Mutating a minibinder against a DUF6194 domain-containing protein

A phenylalanine on a strand, with proline-bearing loops nearby, marked the binding site on this target, a DUF6194 domain-containing protein from Actinomycetes (possibly a single domain of it). The binder was a helical miniprotein of 84 residues. All structures and outcomes here were computed rather than measured, and real binding may differ.

Target sequence: MTMEQILAQIRSFSGVLELAPQEGSGHPEISWGDHFFYYAPDGEIPQNRQPYATIVTKNYPNDGDSRLDEPGRWRMNVHAGTQLFTELLGYPPRSVDPSTIDFAEADVFIPHPLYGSLGWVAVVEPGERTTPRLLEVLGCRRRRGHGARHHRSDHGFV

Starting binder: SVYSEILELLKNPENRKKFEKILEKIFEGDSSAEAELLEFFTKRGVHLFRSLFINIYMKIKKGKNPEEAMEILEEFLERYKNSQ

In silico complex, binder last:
Amino acid sequence: MTMEQILAQIRSFSGVLELAPQEGSGHPEISWGDHFFYYAPDGEIPQNRQPYATIVTKNYPNDGDSRLDEPGRWRMNVHAGTQLFTELLGYPPRSVDPSTIDFAEADVFIPHPLYGSLGWVAVVEPGERTTPRLLEVLGCRRRRGHGARHHRSDHGFV
Amino acid sequence: SVYSEILELLKNPENRKKFEKILEKIFEGDSSAEAELLEFFTKRGVHLFRSLFINIYMKIKKGKNPEEAMEILEEFLERYKNSQ
């Protein structure tokens, strides 16, 4: 499934609002081509909450292990929370061992390279293996809407 | 909250001076300024989700000059520092 097909599915979810920075939008250049999905049924993208899901299309500082600067690579990220994280990966967020994970492998669920310990999961280049379950997760977390509201660490939003 | 962490780090005069220089570069159109801003936070232990970085950047850009941008940003951070 292409990124465009996945975007169309997410945009169809009730209460989901999208921020999609692009050239000419006034947003920072490093964010161009990325997509940020908020559960905001009241119609306003919050300025003090994280999105529940994102699509990122390039590396950031300290977030290069998925090799997103290579052409055509992108990563879907979702705040799954502890229970769903454990169901997807077979271990809880606290048990993440980065040394055992290929953060660049496509079409598999992985812990988020930076935020896995906070219950975030990721899929590089979702394909036939992951897309059905990924869309289920995106729909499910949308309804819970606020998975990150009470789980922010005192270290800030790592 | 990450916003309260930023407020706290800006109380340090050395950090504040460096941050204000980055704001000057933003208003001069220096293409390296965005990366310097993100690195400023990362090196000081403030790890921003990409969406929160956008929020901070957009508040800075609402200012007409570095001084106004600092005022706008600090007001925003104070308003939302207790968001969880």

At the start, binder helix 4 laid Arg50, Ser51 and Ile54 against that phenylalanine, target Phe36. Helix 3 reached target Pro28 to Ile30 through Glu34, and target Tyr60 and Pro61 through Leu38. Each candidate was made by mutating the best design so far and was compared with it.

The first candidate combined p.Ala35Val and p.Leu52Asn and was predicted to stabilize the complex. On helix 4, Leu52 had packed against target Phe157, whereas Asn52 hydrogen-bonded to target Gln50. On helix 3, Val35 grazed target Ile30 and Pro61, where alanine had made no steady contact. Binder Leu38, Glu39 and Ser51 also gained contacts with target Ile30, Pro61 and Gln50, respectively. Either mutation could have been responsible, and both were carried forward.

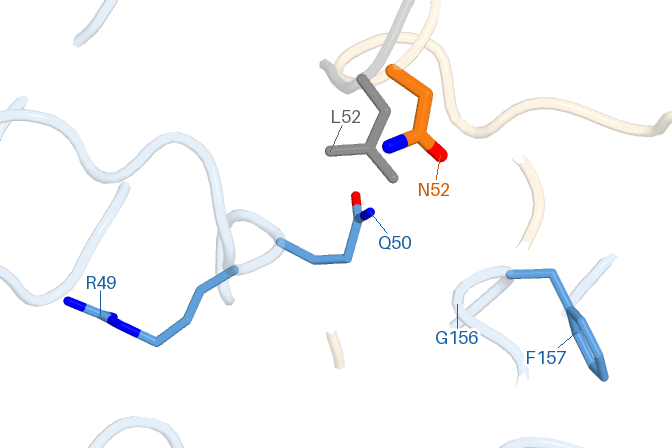
Binder p.Leu52Asn near target Gln50 and Phe157, with the old side chain gray, the new one orange and target residues blue. Only one of the repeated predictions is pictured each time, with dashes for its possible hydrogen bonds; only those that persist from model to model count as bonds in the text.

Pairing p.Arg50Phe with p.Phe76Leu gave a candidate far inferior by the score. Arg50 had formed salt bridges with target Asp34 and Asp63 and a hydrogen bond to the backbone of target Lys58. Phenylalanine still lay against target Phe36 and Tyr60 but could supply none of those polar bonds. On helix 5, Leu76 only brushed target Gln47, which Phe76 had rested against. Losing the arginine seemed the likelier cause, though this pair could not establish that.

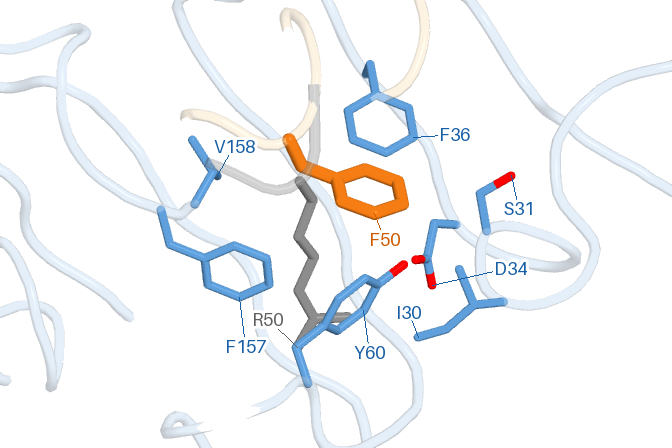
Binder p.Arg50Phe among target Ile30, Ser31, Asp34, Phe36 and Tyr60.

The mutation p.Glu34Leu was predicted to destabilize the complex. Binder Glu34 had hydrogen-bonded to the backbone of target Glu29 and Ile30, while leucine kept only the packing against Pro28. Those backbone groups lay at the start of a short target helix, where exposed amides generally welcome a carboxylate.

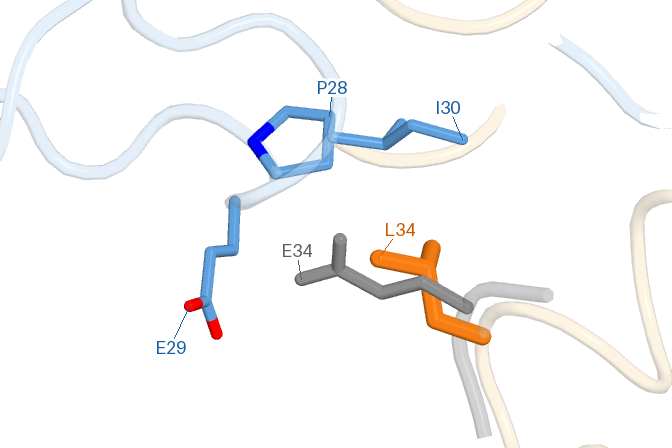
Binder p.Glu34Leu beside target Pro28, Glu29 and Ile30.

With p.Lys59Arg, the score was essentially unchanged. Arginine turned a glancing contact between helix 4 and target Gln47 into a hydrogen bond. Such a bond may gain little when water can satisfy the same groups, and lysine stayed.

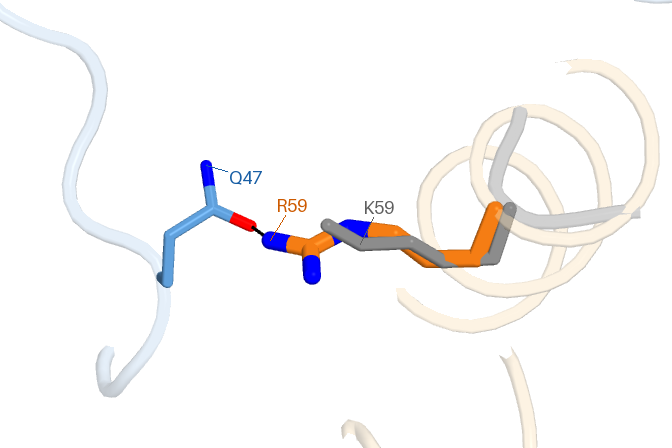
Binder p.Lys59Arg beside target Gln47.

Next came p.Glu34Lys, which was predicted to destabilize the complex strongly. Like leucine, lysine touched only target Pro28 and lost the backbone hydrogen bonds. Its larger penalty plausibly came from placing a positive charge near the helix's exposed amides.

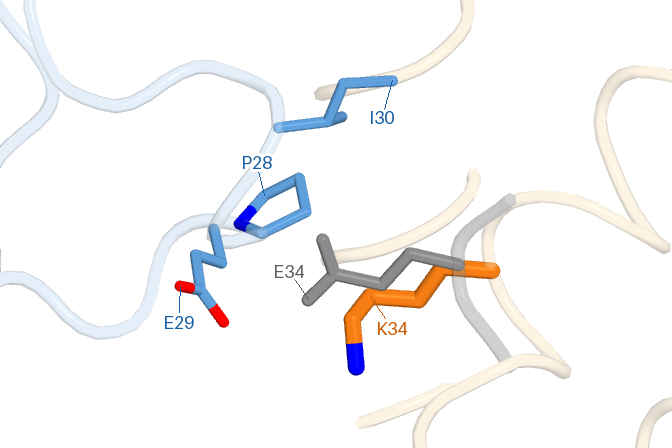
Binder p.Glu34Lys beside target Pro28, Glu29 and Ile30.

A candidate carrying p.Glu34Lys and p.Ser51Asp was much inferior by the score. Lys34 hardly reached target Pro28. Binder Asp51 still sat against target Phe36 and Pro51 but lacked the serine's hydrogen bond to target Gln50. Since lysine alone had already been very costly, the aspartate's own effect remained unclear.

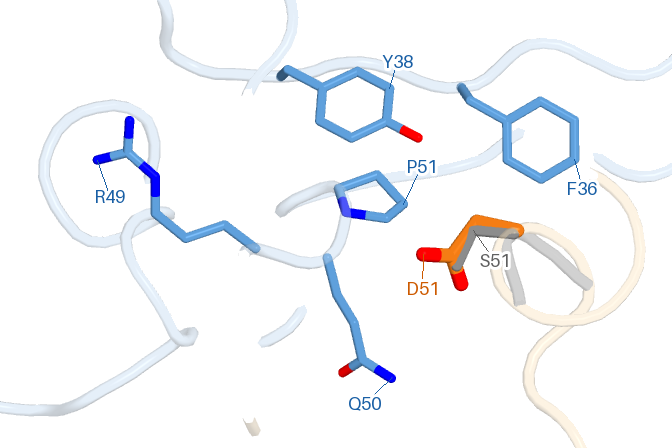
Binder p.Ser51Asp among target Phe36, Gln50 and Pro51.

Together, p.Glu34Met and p.Leu48Phe were predicted to destabilize the complex. Methionine covered target Pro28, Glu29 and Ile30 without hydrogen-bonding to them. In the binder loop before helix 4, Phe48 preserved the backbone hydrogen bond to target Tyr115. This suggested that packing could not replace the carboxylate at binder position 34, although Phe48 may have contributed.

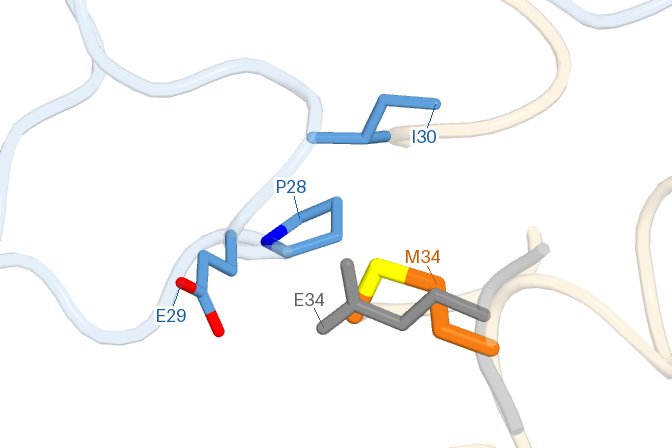
Binder p.Glu34Met beside target Pro28, Glu29 and Ile30.

On its own, p.Arg50Met was far inferior by the score. Methionine kept contact with target Phe36 and Tyr60 but gave up the salt bridges, the bond to target Lys58 and the packing against target Val56. With no second mutation involved, this was better evidence that the site needed arginine's charged tip as well as its long stem, despite the like charge of target Arg75 nearby.

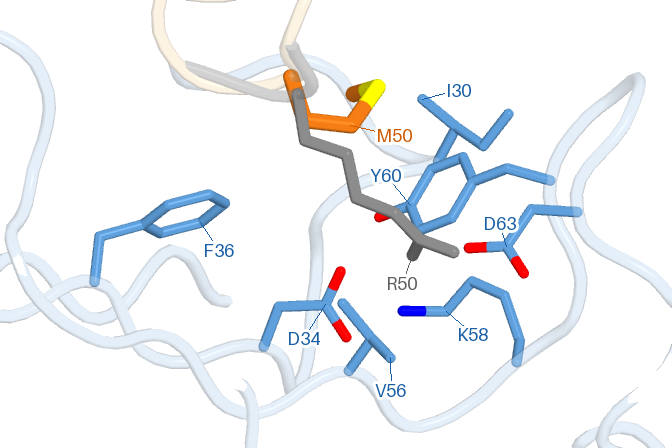
Binder p.Arg50Met among target Asp34, Phe36, Val56, Lys58, Tyr60 and Asp63.

The combination of p.Glu34Asp and p.Phe49Pro left predicted stability about the same and was not kept. Aspartate preserved the hydrogen bonds to the backbone of target Glu29 and Ile30, consistent with a need for a carboxylate. In the binder loop, Phe49 had touched target Gln50, Tyr115, Trp120, Phe157 and Val158. Proline met only Tyr115, and the loop's backbone bonds to that residue disappeared. The contacts did not explain why those losses cost so little.

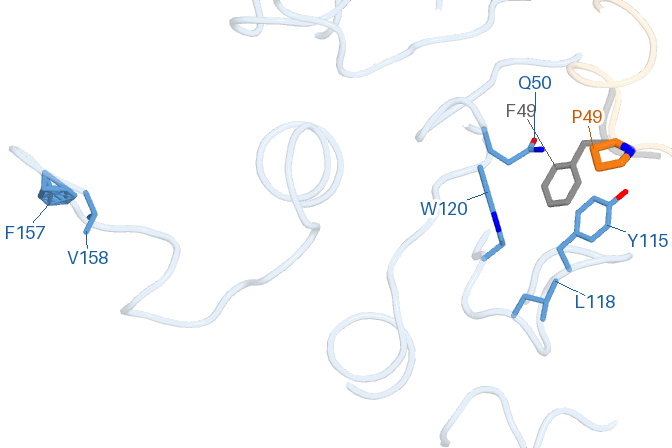
Binder p.Phe49Pro near target Gln50, Tyr115, Trp120 and Phe157.

Introducing p.Ser1Ala and p.Tyr80Phe made no appreciable difference to the score. The binder's first residue had no steady target contact in either form. On helix 5, Phe80 lay against target Gln47 and Asn48 just as tyrosine had, so the hydroxyl appeared dispensable. Neither mutation was adopted.

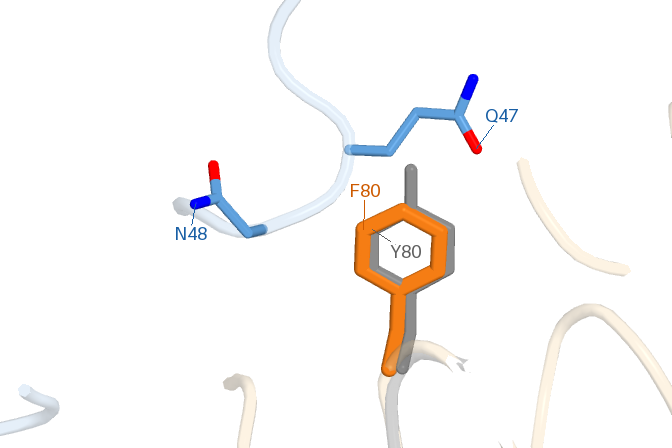
Binder p.Tyr80Phe beside target Gln47 and Asn48.

For p.Leu48His, the prediction was a marked destabilization. Histidine packed against target Tyr115, Leu118 and His155 and bonded to the His155 backbone, but the binder shifted on the target. Despite some new bonds elsewhere, binder Phe49 left target Gln50 and Trp120, and binder Arg50 lost its salt bridge to target Asp34. The new contacts apparently came at the expense of more valuable ones.

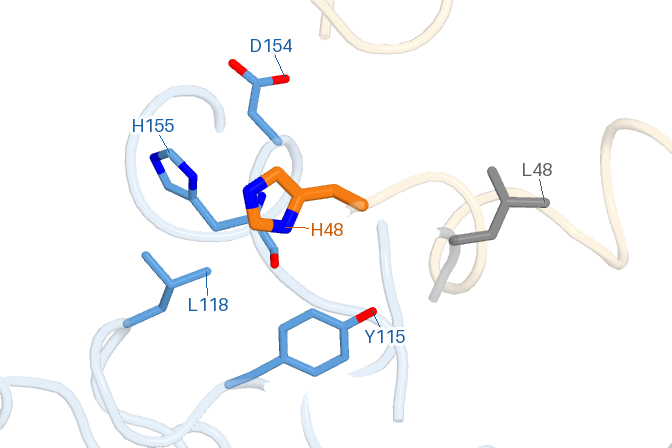
Binder p.Leu48His near target Tyr115, Leu118 and His155.

The candidate with p.Thr42Ile was superior by the score and became the best design so far. On helix 3, threonine had touched only target Asn62, while isoleucine also reached Pro61. A proline ring offers a small nonpolar surface, which the larger hydrocarbon side chain probably covered better.

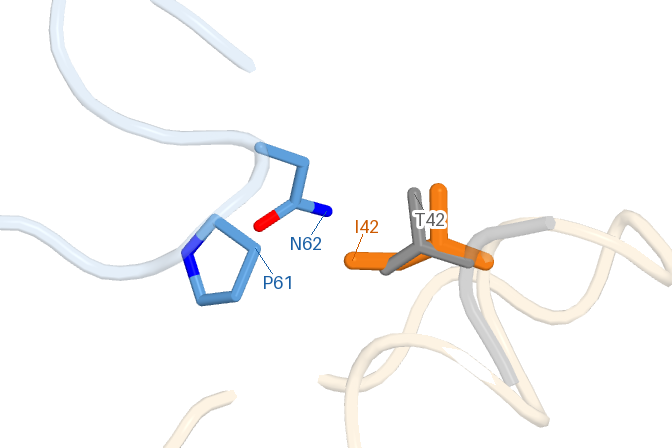
Binder p.Thr42Ile beside target Pro61 and Asn62.

On that background, p.Met58Thr scored about level and was set aside. The shorter helix 4 side chain only skimmed target Gly26 and His27, where methionine had packed, while binder Ile54 picked up contact with His27. Close packing from binder position 58 therefore seemed optional.

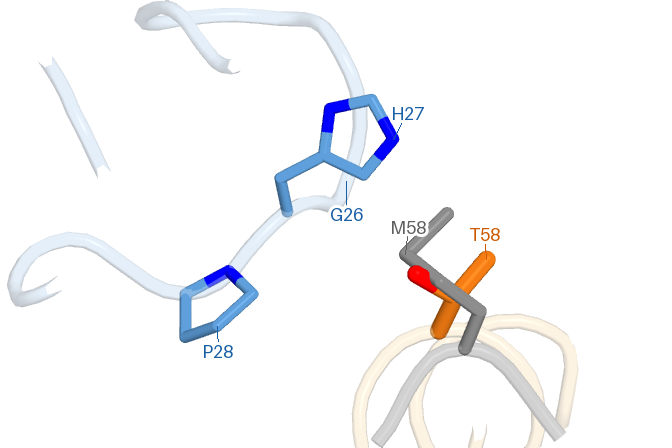
Binder p.Met58Thr near target Gly26, His27 and Pro28.

Applied together, p.Leu38Glu and p.Ile42Val were predicted to destabilize the complex severely. Binder Glu38 stayed against target Tyr60 and Pro61 but lost leucine's contact with Ile30, and binder Val42 no longer reached Pro61. Both mutations thinned the nonpolar face of helix 3, and one put a charge on it. That was a plausible cause, though their shares could not be separated.

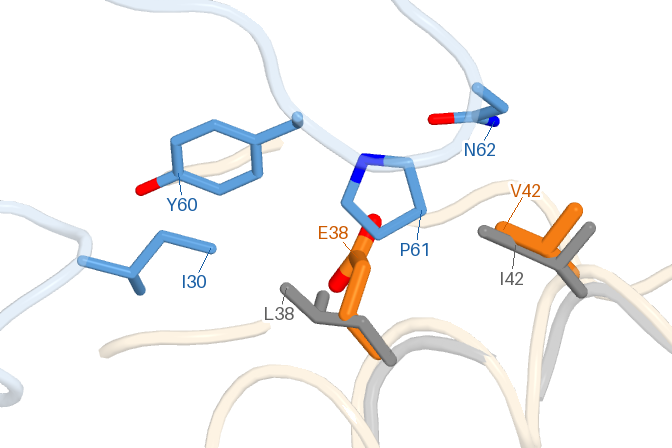
Binder p.Leu38Glu and p.Ile42Val near target Ile30, Tyr60, Pro61 and Asn62.

The mutation p.Ile54Phe proved far inferior by the score. Isoleucine had fitted among target Leu19, Pro28, Ser31 and Phe36. Phenylalanine traded Ser31 for target His27, and binder Phe76 lost contact with target Gln47. The ring may have been too bulky for this hollow, disturbing how the rest of the binder sat.

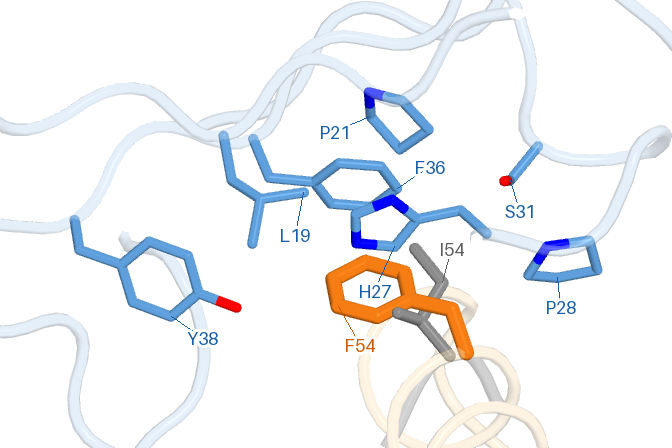
Binder p.Ile54Phe among target Leu19, His27, Pro28, Ser31 and Phe36.

With p.Tyr57Trp, predicted stability hardly moved. Either ring on helix 4 rested against target His27 and Pro28, so the larger one found no new partner, and tyrosine remained.

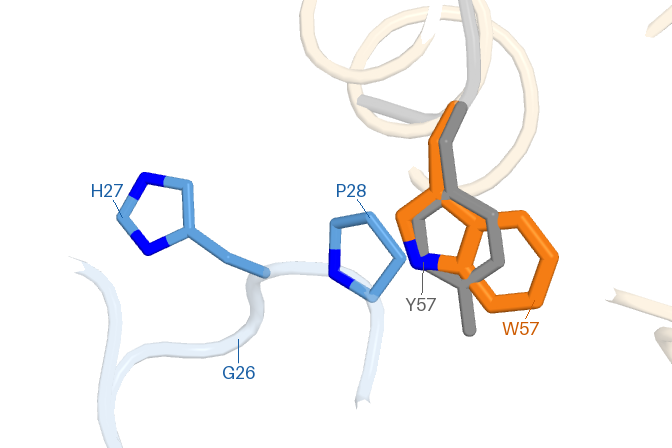
Binder p.Tyr57Trp near target Gly26, His27 and Pro28.

The best design overall carried p.Ala35Val, p.Leu52Asn and p.Thr42Ile. It was far superior to the start by the score, and its interface was predicted with confidence. Neither Val35 nor Asn52 was among its steady contacts, so the benefit of that pair may have been indirect.

Final binder: SVYSEILELLKNPENRKKFEKILEKIFEGDSSAEVELLEFFIKRGVHLFRSNFINIYMKIKKGKNPEEAMEILEEFLERYKNSQ

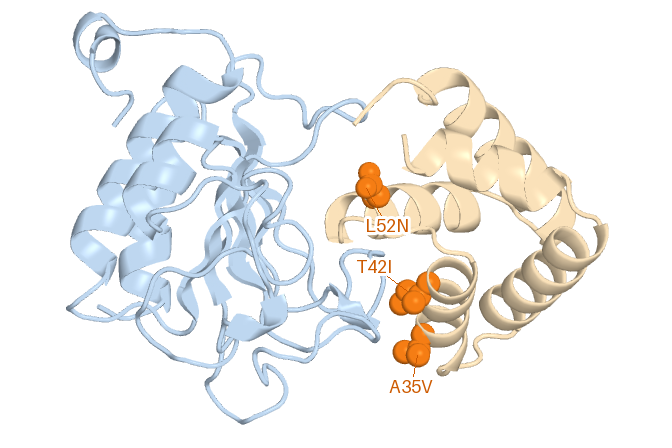
The final complex, with the target pale blue, the binder pale orange and side chains that differ from the start as orange spheres.

For this target, the predictions favored two polar anchors on the binder: an arginine at position 50, bridging target Asp34 and Asp63, and a carboxylate at position 34, facing the backbone of target Glu29 and Ile30. Around them they favored aliphatic side chains, with binder Ile54 beside target Phe36 and binder Leu38 and Ile42 over target Pro61. Binder positions 57, 58, 59 and 80 tolerated the replacements tried, without gain. The predictions argued against hydrophobic substitutes for either anchor, a positive charge at binder position 34, an aromatic ring at 54, a less hydrophobic face on helix 3, and a histidine at 48 that shifted the binder from its seat.